# Reshaping a minibinder's interface with a Roadblock/LC7 protein

The starting design is a helical minibinder of 64 residues that lays its first two helices against a bacterial Roadblock/LC7 domain-containing protein, where the two ends of the target chain lie close together. All structures and outcomes described here are computed predictions, untested by experiment.

Target sequence: MKLHPEAEAFCREKLGGLIDRCEGAYGAILSTIDGNELTAATQRELPTSRIAAMSSSLVALGETMAREARQQACKFVIVENSDGYAVTMRITPRLVLTSFAGKQANLGMLLSSSRATADVIASSVKTS

Starting design: NPSEYDMSDPEFRENLANFFRELKEERGLDYEAAARIAADIMGVDEDDPEFYQQLRDLAREVIQ

At the centre of the site, target F10 is surrounded by binder F19, L23 and R27 from helix 1 and I37 and I41 from helix 2. On one flank, binder D40 hydrogen bonds to target H4. On the other, binder Y5, F12 and M42 gather around V125 in the target's C-terminal tail. Binder E26 and R27 form salt bridges with target K14 and E13, respectively. Each trial applies edits chosen by a script to the best design so far.

## The F10 patch and its flanks

Trial 1 introduces L23M+I41Y, and with these edits the binder is predicted to bind far more loosely. Both original side chains rest against target F10, and the variant cannot be placed reliably on the target. Methionine broadly preserves the character of leucine, so the likelier difficulty is fitting a large tyrosine and its hydroxyl into the space of an isoleucine.

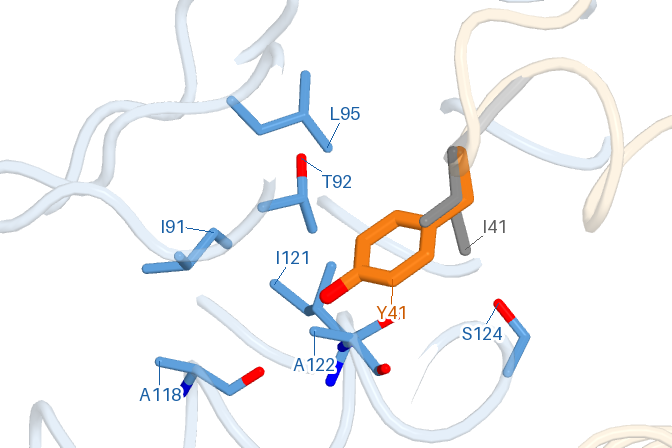
I41Y laid onto the earlier design's pose, with the old side chain gray, the new one orange, and target residues including L95, I121 and S124 blue. The close-ups each come from a single predicted structure, whose polar contacts are dashed; the text counts only contacts that most of the models share.

Trial 2, F12L+D40S, gives a worse predicted binder. Binder L12 only grazes target S124 and K126, whereas the phenylalanine lies against V125. Binder S40 keeps the hydrogen bond to the backbone of target H4, but loses the bond to its side chain and the contacts with L3 and A7. Serine is plausibly too short to replace aspartate, although either edit could contribute, and new contacts elsewhere do not compensate.

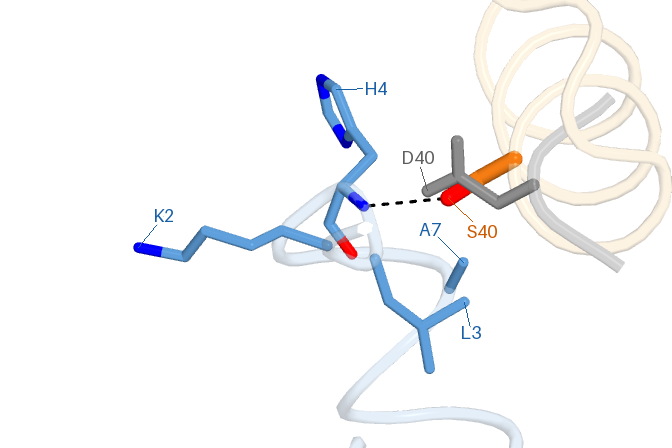
D40S beside target K2, L3, H4 and A7.

In trial 3, I41E+M42I leaves the modelled hold on the target far looser. Binder I41 originally meets target F10, and binder M42 meets target S124 and V125, but the variant has no dependable bound arrangement. A carboxylate is costly to bury among nonpolar groups, which may explain the result; the shorter, branched side chain at position 42 may also fit poorly.

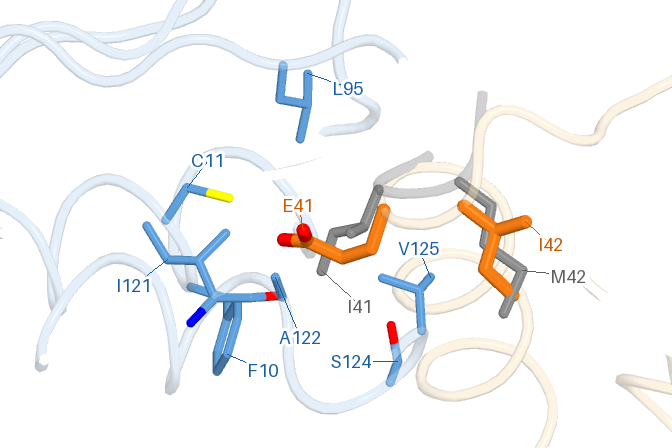
I41E+M42I laid onto the earlier design's pose, near target F10, I121, S124 and V125.

Trial 4 evaluates Y5V+G43S, which greatly hurts predicted binding. Binder Y5 spans target P93 and V125, while binder G43 lies at the fringe of target M1 and R94. The variant's position is uncertain. Valine probably lacks the reach of the aromatic ring, and serine could restrict the loop after helix 2.

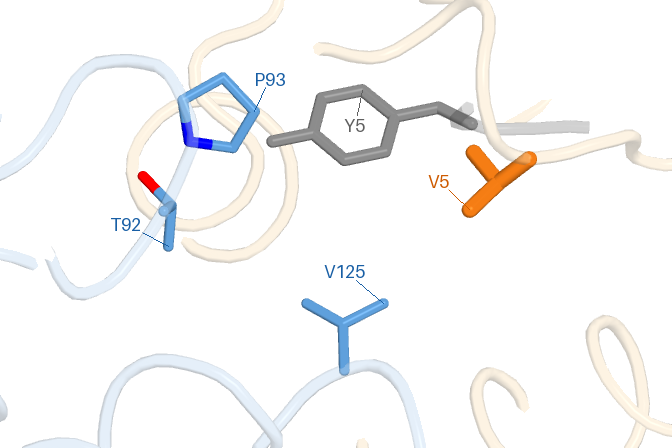
Y5V with target T92, P93 and V125.

Once E26D+I41Q is made in trial 5, the binder is expected to bind far more loosely. The edits shorten the acid that pairs with target K14 and put a polar amide in place of a hydrocarbon beside target F10. No convincing complex emerges. Tyrosine, glutamate and glutamine at binder position 41 all accompany large losses, suggesting a need for a nonpolar side chain, though none is tested alone. The starting design remains the best design so far.

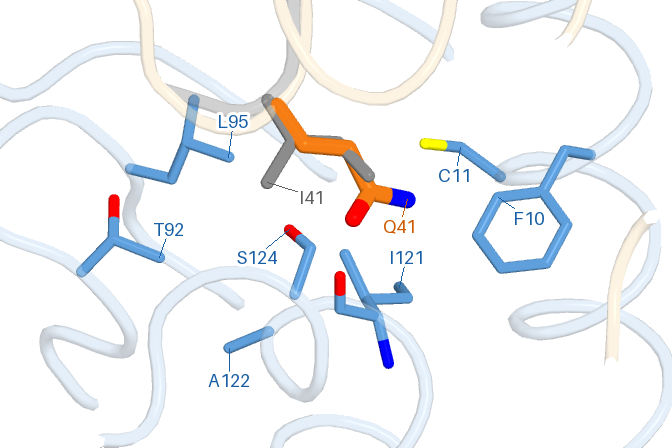
I41Q laid onto the earlier design's pose, among target F10, C11, L95 and I121.

## The face of helix 2

Trial 6, E4D+I37V, yields a better predicted binder. Binder position 4 stays peripheral. Binder V37 retains the isoleucine's contacts with target E6 and A7 but no longer reaches F10. Meanwhile, binder L29 and A33 come against target E6, and binder R27 against target A9. Trimming a carbon while keeping a branched, nonpolar side chain may let this region settle closer to the target helix. Both edits are carried forward.

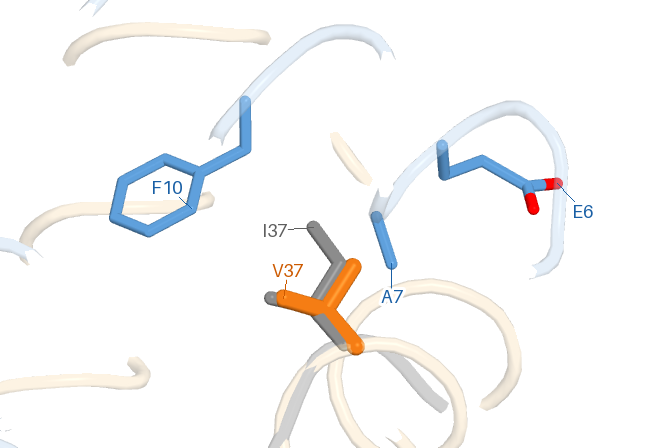
I37V facing target E6, A7 and F10.

In trial 7, I41T+M42V makes the computed grip far weaker than that of the best design so far. Binder T41 contacts target I121 instead of F10, and binder V42 gives up target V125 for glancing approaches to T92, P93 and S124. Binder L16 also loses its packing against target S124. These smaller side chains appear unable to fill the space between the target's helix and tail, and the pair is discarded.

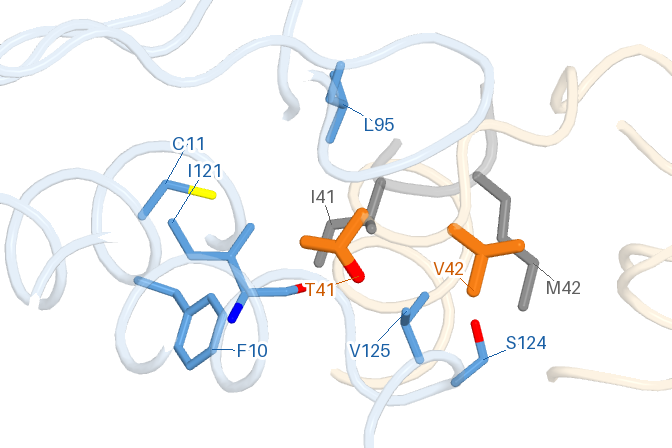
I41T+M42V with target F10, I121, S124 and V125.

## Helix 1 and the neighbouring loops

Trial 8 tests F19M+R27I, which sharply reduces predicted binding. Before the edits, binder F19 touches target F10 and S124, while binder R27 lies along target A9 and F10 and pairs with E13. The variant finds no well-defined placement. Isoleucine offers neither the length nor the charge of arginine, a plausible cause that this trial cannot separate from the change at position 19.

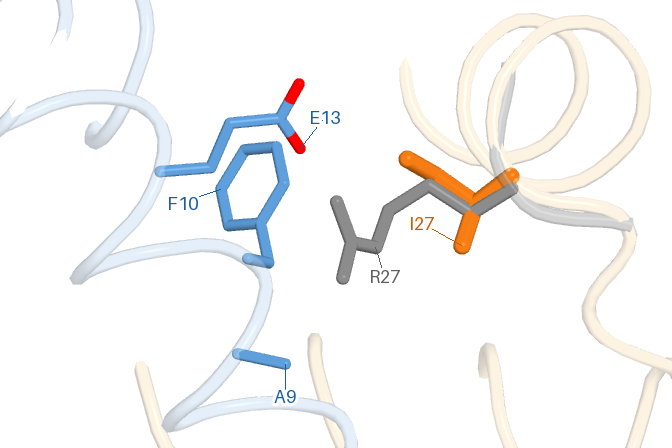
R27I laid onto the earlier design's pose, beside target A9, F10 and E13.

With D4E+R27I in trial 9, the binder is again predicted to bind far more loosely, and its pose is again unresolved. D4E merely restores the starting residue at a position that skims target P93 and T127. Suspicion therefore falls on R27I, the edit shared with trial 8, and on the removal of its salt bridge to target E13.

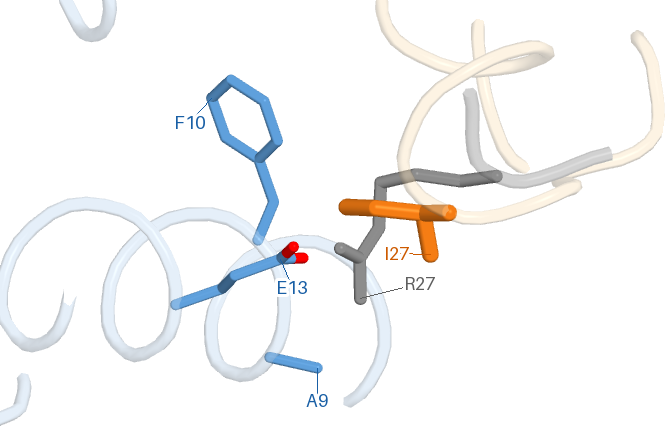
R27I with target A9, F10 and E13.

Trial 10, L16Y+L29F, produces a far worse binder in the prediction. Binder L16 sits against target S124 and binder L29 against target E6, but the contacts of their replacements cannot be established. Aromatic rings may crowd the interface or disturb the binder's own packing.

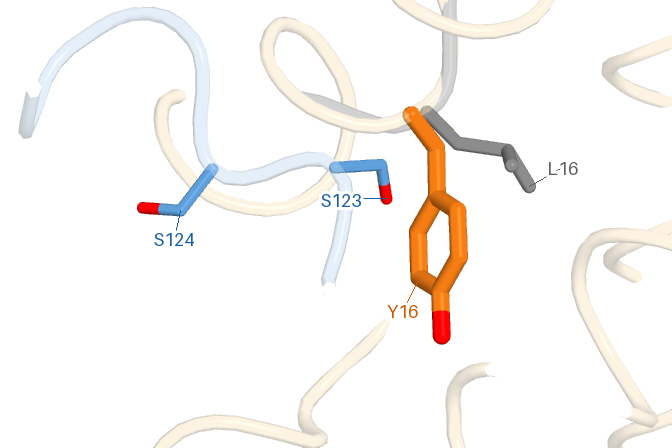
L16Y near target S123 and S124.

In trial 11, R36Y+G43Y leaves the expected hold far looser. Binder R36 leans on target H4 and forms a salt bridge with E6, while binder G43 just reaches target R94. Without a trustworthy model of the variant complex, the cause remains open. A rigid ring may suit position 36 poorly, or the loop may need the backbone freedom of glycine. The design from trial 6 stays in place.

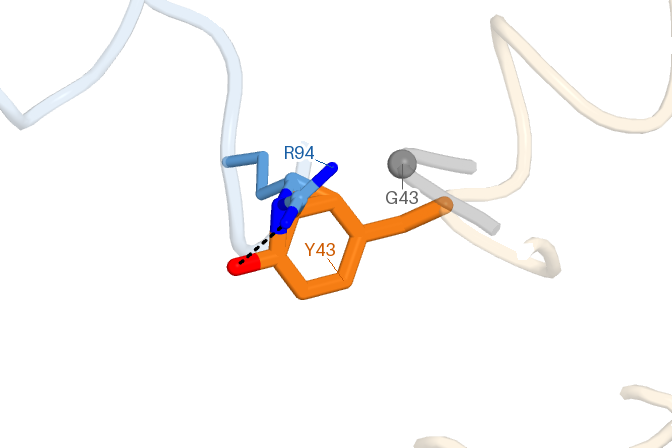
G43Y beside target R94.

Trial 12 evaluates F12L+F19G, which helps predicted binding. Binder L12 keeps contact with target V125 and adds T127, whereas binder G19 gives up target F10 and scarcely meets S124. Binder L16 exchanges its packing against target S124 for a hydrogen bond between their backbones, binder N15 now also touches that serine, and binder V37 reaches target F10.

Glycine usually destabilizes a helix, but here the removal of bulk may let the target's tail settle against helix 1. Neither edit can take sole credit, and both are kept. The presence of F12L in this design also suggests that D40S is the liability in trial 2.

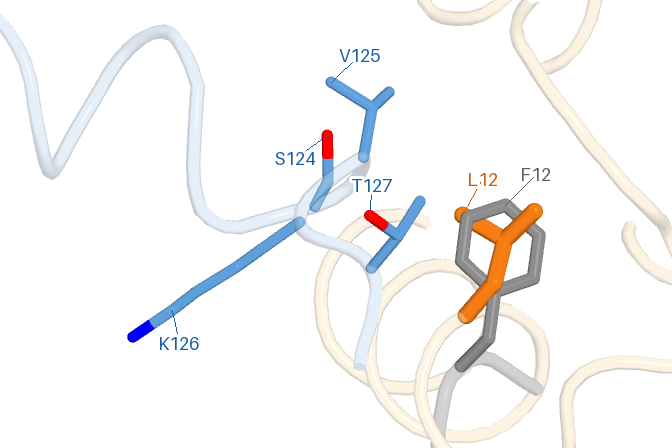
F12L alongside target S124, V125, K126 and T127.

## Positions behind the contact surface

Once A38V+L58Y is introduced in trial 13, the binder is modelled as binding more tightly. Binder V38 brushes target S124 as well as V125, and binder position 58, in helix 3, makes no persistent target contact before or after. The contacts do not explain the gain, although altered packing within the binder is one possibility. Both edits pass into the best design so far.

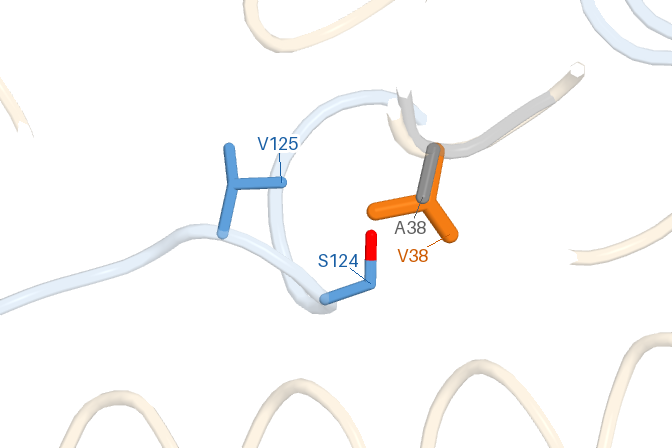
A38V near target S124 and V125.

Trial 14, M7L+Q54R, brings essentially no change in predicted binding. Neither the loop position nor the helix 3 position engages the target steadily with either side chain, consistent with a neutral result. The edits are not retained.

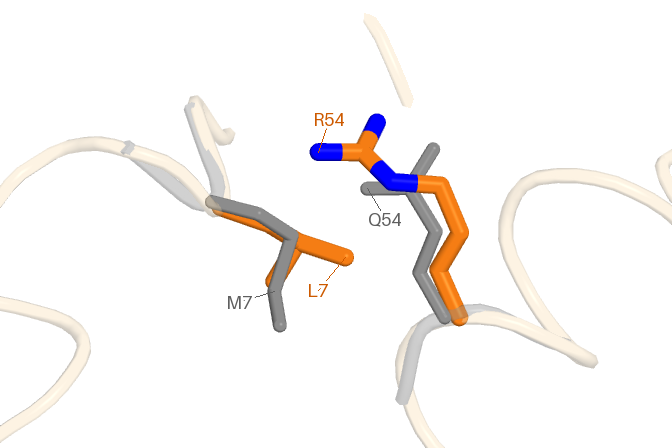
M7L+Q54R, with no target residue close enough to be drawn.

## Polar contacts around the target's first helix

In trial 15, R27P+R56L leaves the computed hold far looser. Binder R27 hydrogen bonds to the backbone of target A9, covers F10 and pairs with E13; proline does none of this and may also distort helix 1. Binder position 56 has no stable target contact in either form. Binder E26 gains contacts with target F10 and K14 but sits near the like charge of E13. Further away, binder D4 and Y5 lose target P93, and Y5 also loses target V125, suggesting that the whole binder shifts.

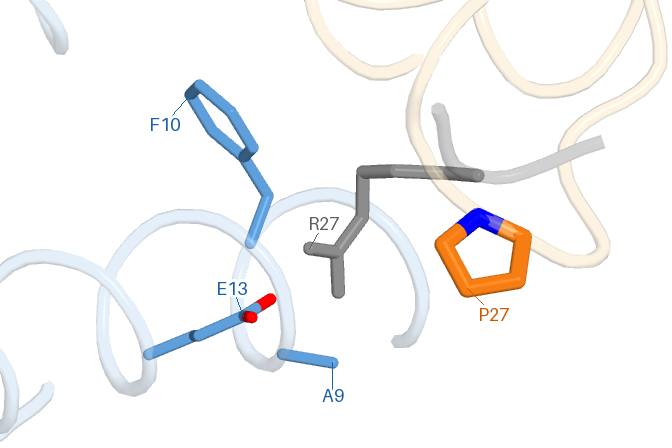
R27P opposite target A9, F10 and E13.

Trial 16 examines L23H+R36N, which neither appreciably helps nor hurts predicted binding. Binder H23 rests against target F10, as the leucine does. Binder N36 stays against target H4 and replaces the salt bridge to E6 with a hydrogen bond, so a positive charge seems dispensable here. Elsewhere, binder D9 gains hydrogen bonds to target S128, while binder R27 loses its bond to target A9. These exchanges may balance, and the edits are not carried forward.

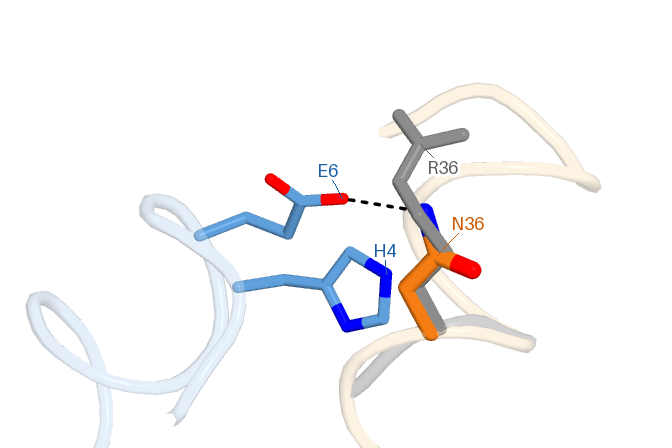
R36N with target H4 and E6.

With L16N+D40Y in trial 17, the binder is predicted to bind far more loosely. Binder D40 fits among target L3, H4 and A7, bonding to both the backbone and the side chain of H4, an arrangement that a bulky tyrosine is unlikely to reproduce. Binder L16 bonds to target S124 through its backbone, which asparagine could also do, though its nonpolar side chain may help position helix 1. The variant cannot be located with confidence and is set aside.

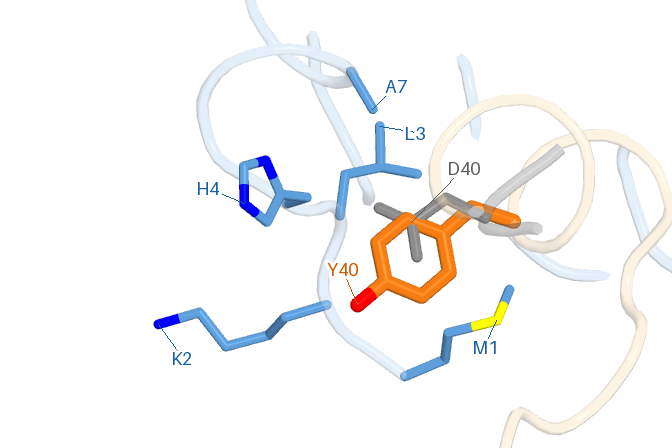
D40Y beside target M1, K2, L3, H4 and A7.

## The interface as a whole

The best design overall comes from trial 13. It carries E4D+F12L+F19G+I37V+A38V+L58Y and is predicted to bind far better than the starting design.

Final design: NPSDYDMSDPELRENLANGFRELKEERGLDYEAAARVVADIMGVDEDDPEFYQQLRDYAREVIQ

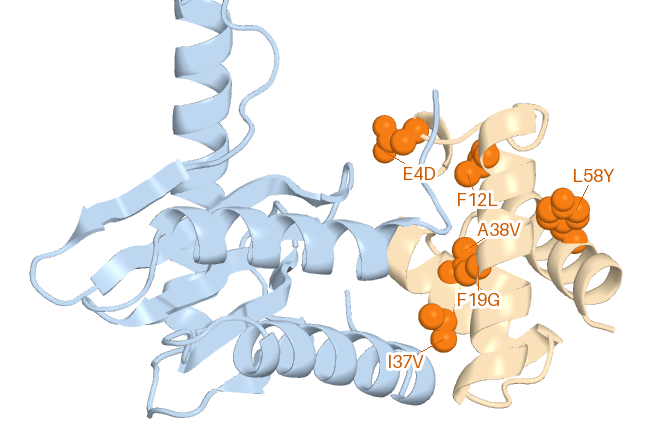
The whole final complex, with the target pale blue, the binder pale orange, and side chains that differ from the start shown as orange spheres.

The predictions favor a nonpolar centre held between polar anchors, although paired edits make each residue's role an inference. Binder I41 bridges target F10 and V125, supported by binder L23 and V37 on the helix side and Y5, L12 and M42 along the tail. The favored anchors are an aspartate at binder position 40, bonded to target H4, and an arginine at 27, long enough to cross target F10 and reach E13. Smaller side chains at binder positions 12, 19 and 37 accompany gains, as does added bulk at 38 and 58, while 23 and 36 tolerate polar replacements that preserve their contacts.

The predictions disfavor polar or charged replacements for binder I41, shorter branched residues at 5 and 42, and the loss of either anchor. Replacing binder L16 or G43, shortening E26, or placing aromatic rings at 29 and 36 also warrants caution, since each appears only in variants with much weaker predicted binding.